Researcher: The target is a helix-turn-helix DNA-binding domain protein: MKVLITRGVHRVLTAIHDAPAPPTGLEICRTTGKGSGTVYPILDRLGRAGWIGTRPHPTRDGAWVYHLTYLGQLRAGLEPAARRE

The starting design is a nanobody, numbered sequentially along its chain: QVQLQESGGGLVQAGGSLKLSCTASGLTFSKNAMGWFRQIARKKREFVASIRPGGWGTNYLDSVKGRFIISRDDAKNTLYLQMNSLKPEDTAVYYCAAGGGYGNDLTEDSLKYWGQGTQVTVSS

Co-folded model of the target and the binder:
């Protein structure tokens, strides 16, 4: 599945990559300054493409934290953001 | 209005299997994270499993991991829980649950919609 690296996608990837621990979706919203209606569709698109994965939140049952997969790290670090092309 | 309806519960011997279903109406099923919770008698309702839209991300209660499989069929607006290697400790009322919009993390305090529940009884 192909994912175009728009400005919004890049911000989400960077927020996950730079976080000291895998963040929740709400933490990503805070870091990017974007609302949940923007962030969660991006997360689900990245997840379906295999660029990110989920883990259980360490203390909140039913909540997710998000991390870059190897593919996601490669794509975030090796391909130019779509706005740069 | 949102409605969630569970089915597939029943009585089964330890070591057996059951598959629960939950049909949903009145929400955009394909955009909602979905989950299963259970209530063991006289205890708080506990998280069992959850799944992201499109099925890409799943979480499980540690005690069911490897035995239970959550899945979804977005074309049928149906959530499933395949329960294998059942134990008497799995005896509970099982509830299908959904949040009320985007950004739902499926914590118990953020869930808006619940089914009526289906009884699963595992005999020794």
């Amino acid at each position: 599945m192909k994912v175009l690296i728009t400005r919004g996608v890049h911000r989400v990837l960077t927020a996950i990559h730079d976080a000291p621990a895998p963040p929740t979706g709400l933490e990503i919203c805070r870091t990017t300054g974007k609302g949940s209606g923007t962030v969660y569709p991006i997360l689900d698109r990245l997840g379906r493409a295999g660029w990110i994965g989920t883990r259980p939140h360490p203390t909140r049952d039913g909540a997710w934290v998000y991390h870059l997969t190897y593919l996601g790290q490669l794509r975030a670090g090796l391909e130019p953001a779509a706005r740069r092309e | 209005q949102v409605q969630l309806q569970e089915s597939g519960g029943g009585l089964v011997q330890a070591g057996g299997s059951l598959k629960l279903s939950c049909t949903a109406s009145g929400l955009t099923f394909s955009k909602n994270a979905m989950g299963w919770f259970r209530q063991i008698a006289r205890k708080k309702r506990e998280f069992v499993a959850s799944i992201r839209p499109g099925g890409w991300g799943t979480n499980y209660l540690d005690s069911v991991k490897g035995r239970f499989i959550i899945s979804r069929d977005d074309a049928k607006n149906t959530l499933y829980l395949q329960m294998n290697s059942l134990k008497p400790e799995d005896t509970a009322v099982y509830y299908c649950a959904a949040g009320g919009g985007y950004g739902n993390d499926l914590t118990e305090d953020s869930l808006k919609y619940w089914g009526q529940g289906t009884q699963v009884t595992v005999s020794s």

How does it sit?

Modeller: All structures and binding outcomes here are computed, not measured. In CDR2, binder Arg52 forms a salt bridge with target Asp44, while Trp56 lies across a helix and neighbouring strands. CDR3 reaches target Gly37, Tyr40 and Arg60. Several binder side chains surround target Trp64.

Researcher: Do Asn59Asp and Thr107Leu diminish binding?

Modeller: Yes, predicted binding is greatly diminished. Binder Asn59 hydrogen-bonded to the backbone of target Ala63, and Thr107 to target Arg60. Leucine cannot make that side-chain bond, and aspartate adds charge, but no reliable pose emerges to show which matters.

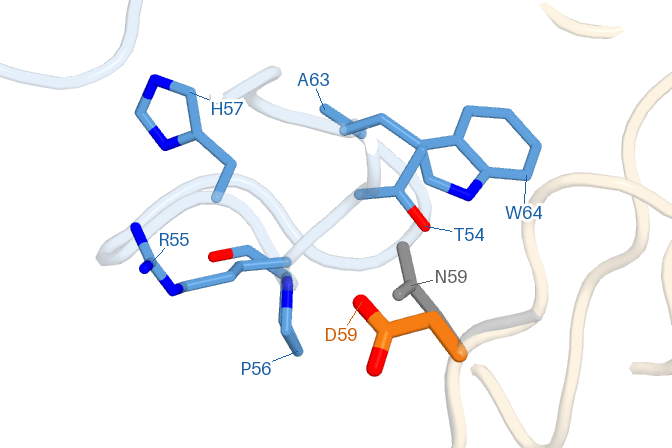
Asn59Asp overlaid on the earlier pose near target Pro56, Ala63 and Trp64, with the old side chain gray, the new orange and target residues blue. In every panel, a dashed line is a polar contact in that particular model; the text goes by what most predictions agree on, which may be fewer bonds.

Researcher: Is the binder worse after Arg52Pro and Asp109Glu?

Modeller: Yes, it is predicted to bind far worse. Pro52 still touches target Trp64, but the salt bridge to Asp44 goes, as does binder Asp105's bond to target Tyr40. Position 109 only grazes the target either way. Proline may distort CDR2. The starting design remains the working design.

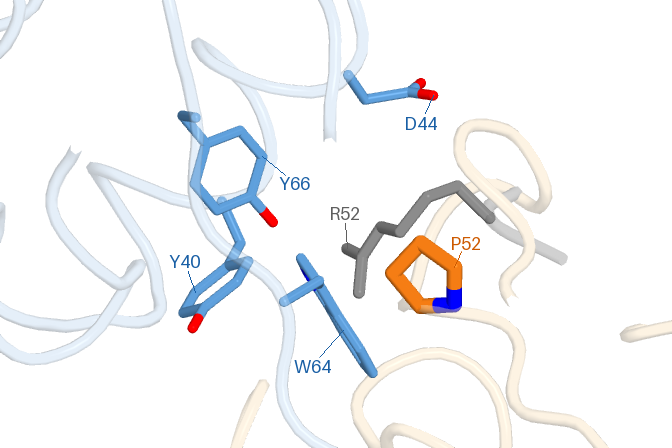
Arg52Pro near target Asp44 and Trp64.

Researcher: Arg52Leu with Gly103Ala would impair recognition. True?

Modeller: Not true; predicted recognition improves, and both swaps are kept. Leu52 gives up the salt bridge but rests on target Trp64, while Ala103 only brushes Tyr40. Binder Asn104 gains hydrogen bonds to target Asp44, Trp64 and Tyr66, perhaps because the long arginine has made room.

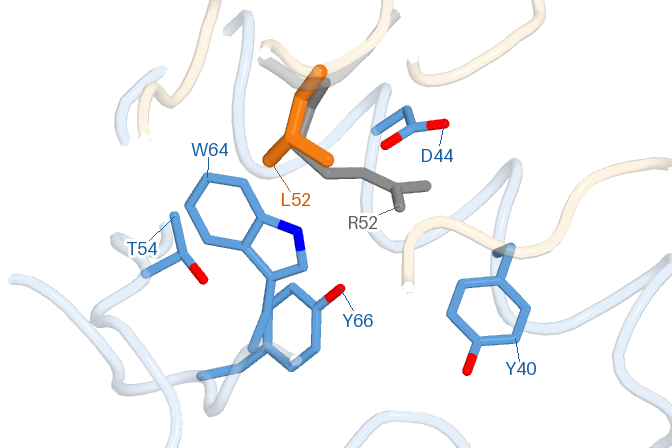
Arg52Leu near target Asp44, Trp64 and Tyr66.

Researcher: With Ala103Pro, Asn104His and Leu106Met, is binding tightened or loosened?

Modeller: Tightened, by the look of the prediction, so this becomes the working design. Pro103 now packs against target Tyr40. His104 keeps asparagine's hydrogen bonds, and its ring adds packing with target Trp64 and Tyr66. Met106 retains a backbone bond to target Gly62 and now leans on it too. The three share the credit.

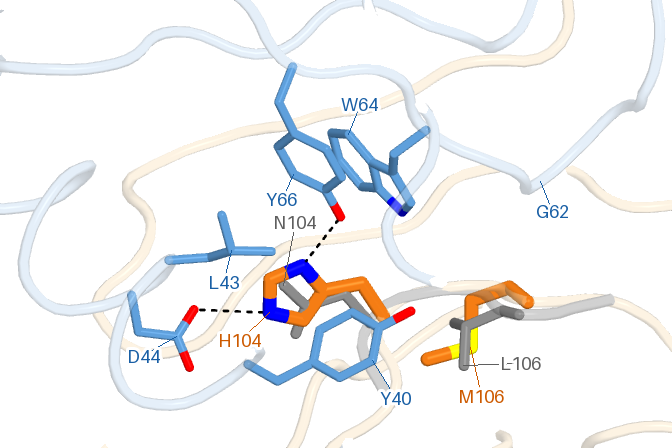
Asn104His and Leu106Met near target Tyr40, Gly62, Trp64 and Tyr66.

Researcher: How do Leu52Pro, His104Asn and Met106Leu affect the thermodynamic favourability of binding?

Modeller: It goes down sharply in the prediction. Pro52 loses hold of target Trp64, Asn104 lacks the histidine's bonds, and Leu106 keeps only its backbone bond. Asparagine made those bonds alongside Leu52, so proline may be upsetting the arrangement.

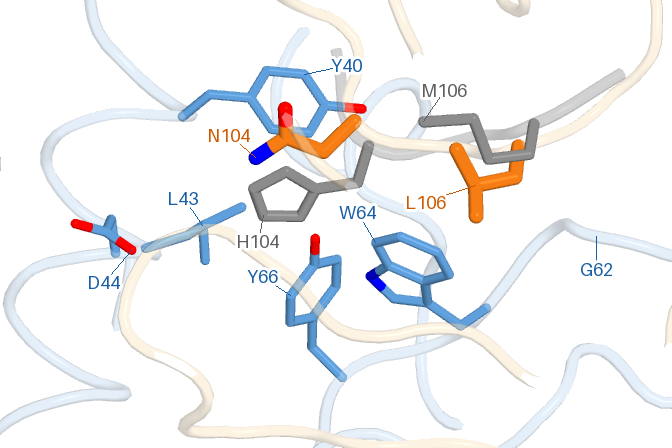
His104Asn and Met106Leu near target Asp44, Gly62, Trp64 and Tyr66.

Researcher: Is binding diminished by Pro53Glu and Gly57Ala?

Modeller: Yes, modelled binding is diminished. Pro53 rested on target Asp44; glutamate gains a salt bridge to Arg48 but brings negative charge close to Asp44. Ala57 presses on target Thr54 and Trp64, which glycine only skimmed. Binder His104 and Asp105 lose bonds to Trp64, possibly from crowding.

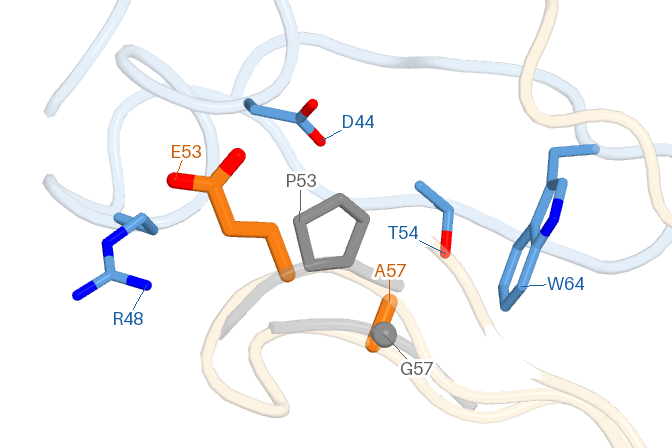
Pro53Glu and Gly57Ala near target Asp44, Arg48, Thr54 and Trp64.

Researcher: Do Pro53Glu, Gly57Ala and Gly100Asp give a worse binder than the working design?

Modeller: Yes, far worse by prediction. The same salt bridge forms and the same bonds to target Trp64 disappear. Gly100Asp is the only difference from the previous round, yet neither residue there holds a target contact. It may disturb CDR3's shape.

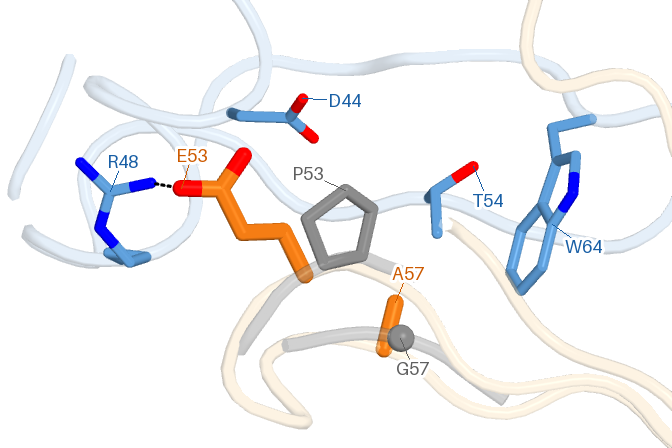
Pro53Glu and Gly57Ala beside target Asp44, Arg48, Thr54 and Trp64.

Researcher: Would Leu52Gly, Pro53Ile and Asp105Thr impair recognition?

Modeller: Yes, predicted recognition is severely impaired, and the pose is uncertain. Glycine removes the side chain that covered target Trp64, and isoleucine replaces the proline against Asp44. Threonine lacks the charge that paired binder Asp105 with target Arg60. Any of these could contribute.

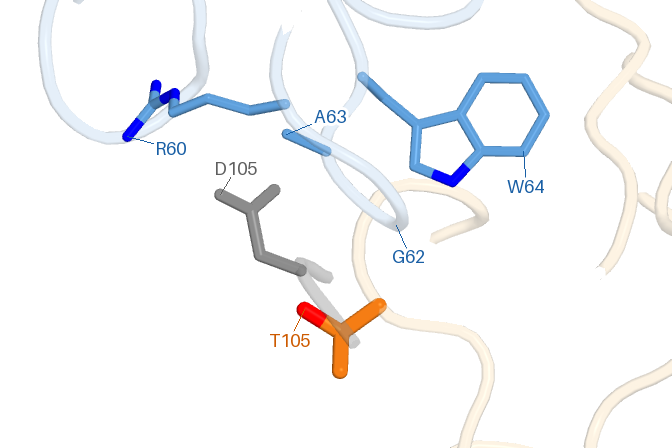
Asp105Thr near target Arg60, Ala63 and Trp64.

Researcher: Do Pro53Ile, Gly54Arg and Asp105Leu tighten or loosen binding?

Modeller: They loosen it greatly, going by the prediction, with no dependable pose. Pro53's contact is again altered, and leucine cannot form Asp105's salt bridge. Binder Gly54 lay beside target Arg48, where another arginine might be repelled.

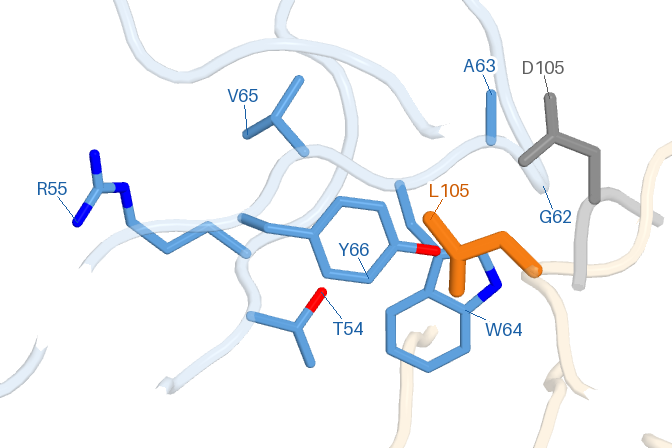
Asp105Leu overlaid on the earlier pose near target Gly62, Ala63 and Trp64.

Researcher: What do Pro53Glu, Gly99Pro and Leu111Val do to the favourability of binding?

Modeller: Computed favourability goes up, and all three enter the working design. Glu53 again bridges to target Arg48 despite nearby Asp44, this time with Gly57 intact and no contacts lost elsewhere. Positions 99 and 111 hold no target contact before or after, though they may steady CDR3. The gain cannot be assigned to glutamate alone.

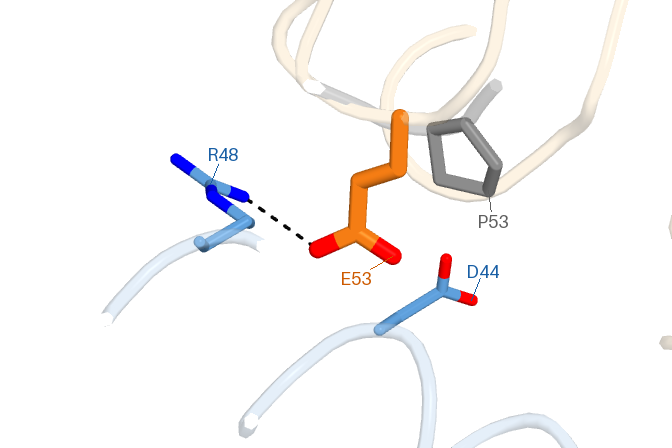
Pro53Glu with target Asp44 and Arg48.

Researcher: Is binding diminished with Leu52Ile, Trp56Leu and Tyr102Phe?

Modeller: Yes, predicted binding falls steeply, and no convincing pose remains. Binder Trp56 hydrogen-bonded to target Asp44 and spread from Gly47 and Arg48 to Thr54 and Tyr66. Leucine is smaller and cannot make that bond, so it is the likeliest cause. The milder swaps, against target Trp64 and Tyr40, are not cleared.

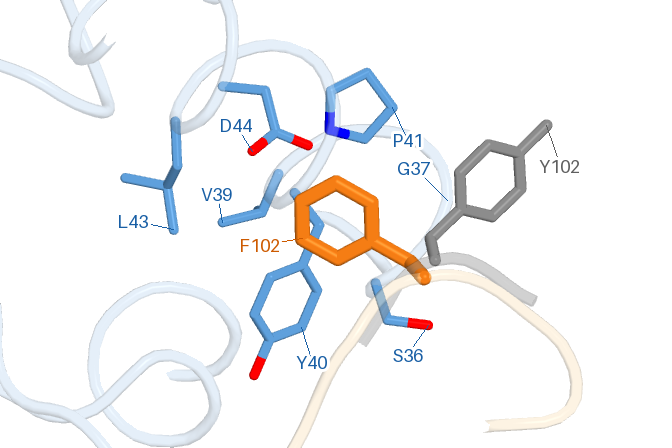
Tyr102Phe overlaid on the earlier pose near target Gly37, Tyr40 and Pro41.

Researcher: Is the binder worse after Leu52Met, Gly54Arg and Asp105Ser?

Modeller: Yes, it is expected to bind far worse, and its placement is unresolved. Methionine replaces the leucine on target Trp64, arginine again arrives near Arg48, and serine drops the charge facing Arg60. These effects cannot be separated.

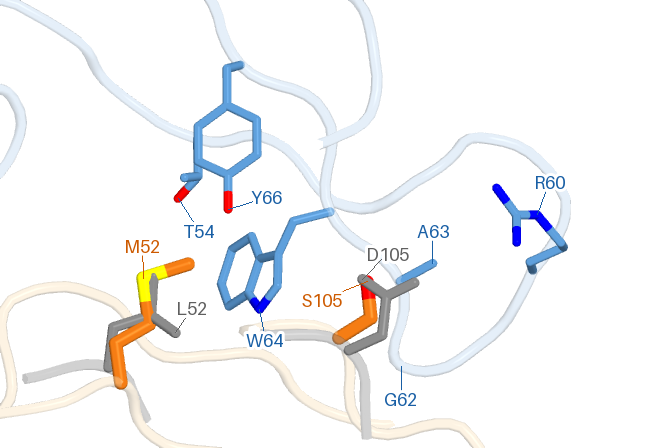
Asp105Ser and Leu52Met near target Arg60, Ala63 and Trp64.

Researcher: Asn59Ile with Tyr102Met would impair recognition. True?

Modeller: Not true; predicted recognition stays about level, and the working design stands. Ile59 loses the bond to target Ala63 but keeps Pro56 and Trp64 and adds Gly62. Met102 holds target Gly37 and Pro41 while releasing Tyr40. New packing may offset the losses.

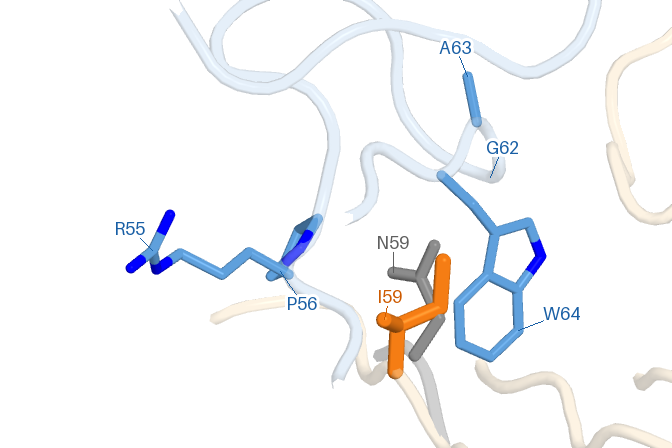
Asn59Ile near target Pro56, Gly62 and Trp64.

Researcher: With Ser50Gly, Gly57Asp and Asn59Ala, is binding tightened or loosened?

Modeller: Much loosened, according to the prediction. Position 50 still just grazes target Trp64, and Asp57 gains hydrogen bonds to target Thr54. But little Ala59 loses target Pro56 and Ala63, and binder His104 loses its bond to Asp44 and its packing on Trp64. The new bonds apparently do not compensate.

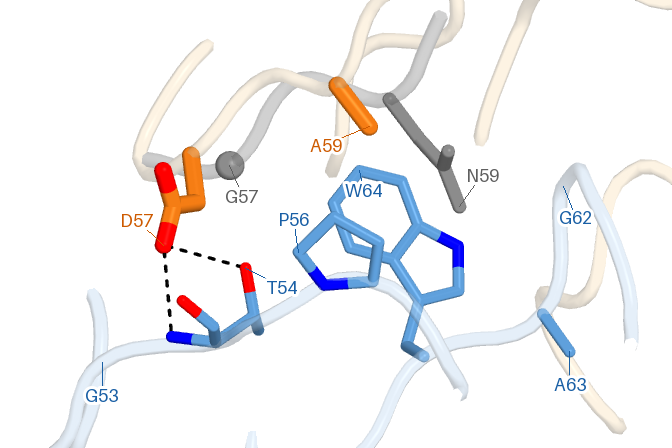
Asn59Ala and Gly57Asp near target Thr54, Pro56 and Trp64.

Researcher: How is the favourability of binding affected by Glu53Ala and Asn59Phe?

Modeller: It goes down in the prediction. Ala53 is too short to engage target Asp44 or Arg48, and the salt bridge goes. Phe59 keeps the packing on target Pro56 and Trp64 without the bond to Ala63. Losing that bond was tolerated with isoleucine, which points tentatively to position 53 or phenylalanine's bulk.

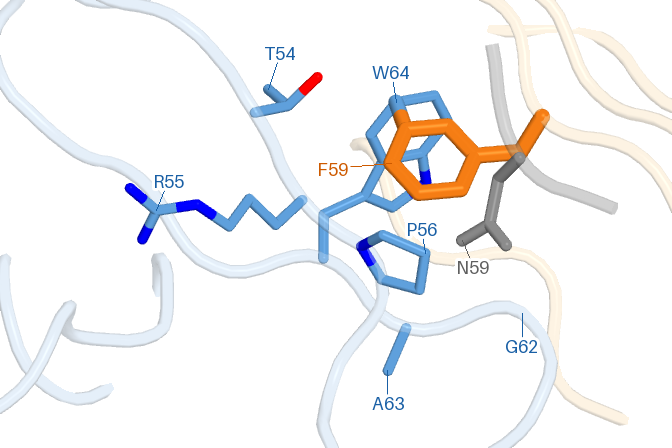
Asn59Phe near target Pro56, Ala63 and Trp64.

Researcher: Do Leu52Phe and Glu53Ser diminish binding?

Modeller: Yes, modelled binding is greatly diminished. Ser53 forfeits the bridge to target Arg48. Phe52 reaches target Thr54 as well as Trp64, while binder Trp56 loses target Gly53 and Tyr66, suggesting that the larger ring displaces it.

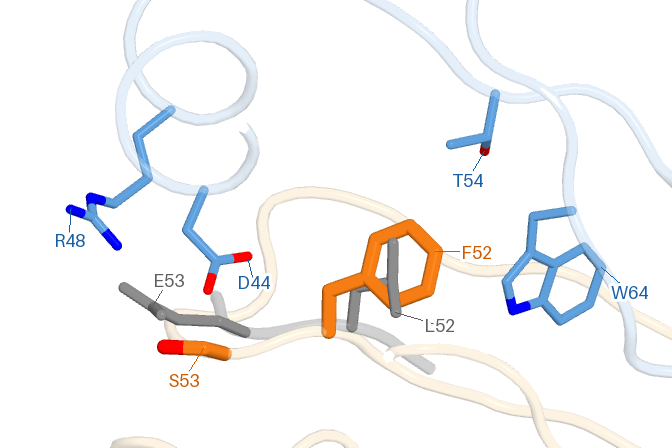
Glu53Ser and Leu52Phe near target Asp44, Arg48, Thr54 and Trp64.

Researcher: Which design comes out best?

Modeller: The working design from round ten, with a confident pose and far better predicted binding than the start. It carries Arg52Leu, Pro53Glu, Gly99Pro, Gly103Pro, Asn104His, Leu106Met and Leu111Val.

Its sequence is: QVQLQESGGGLVQAGGSLKLSCTASGLTFSKNAMGWFRQIARKKREFVASILEGGWGTNYLDSVKGRFIISRDDAKNTLYLQMNSLKPEDTAVYYCAAPGGYPHDMTEDSVKYWGQGTQVTVSS

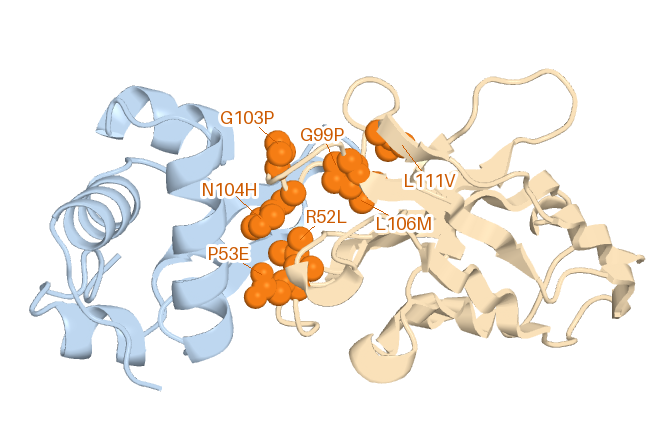
The whole final complex, with the target pale blue, the binder pale orange and side chains that differ from the start as orange spheres.

Researcher: What does this target want from a binder?

Modeller: The predictions favour a broad aromatic hydrogen-bond donor, Trp56, across the target's helix and strands, with a moderate-sized Leu52 on target Trp64. They favour His104 bonding to target Asp44 and Tyr66, Pro103 against Tyr40, and Met106 along Gly62. Acidic Glu53 and Asp105 suit target Arg48 and Arg60. Positions 59 and 102 provide packing and tolerate isoleucine and methionine together.

They disfavour aspartate at binder position 100. They also lean against proline or a bulky ring at 52, replacing the glycines at 54 and 57, shrinking Trp56, and removing the charge at 53 or 105, although those swaps only appear in combination with others.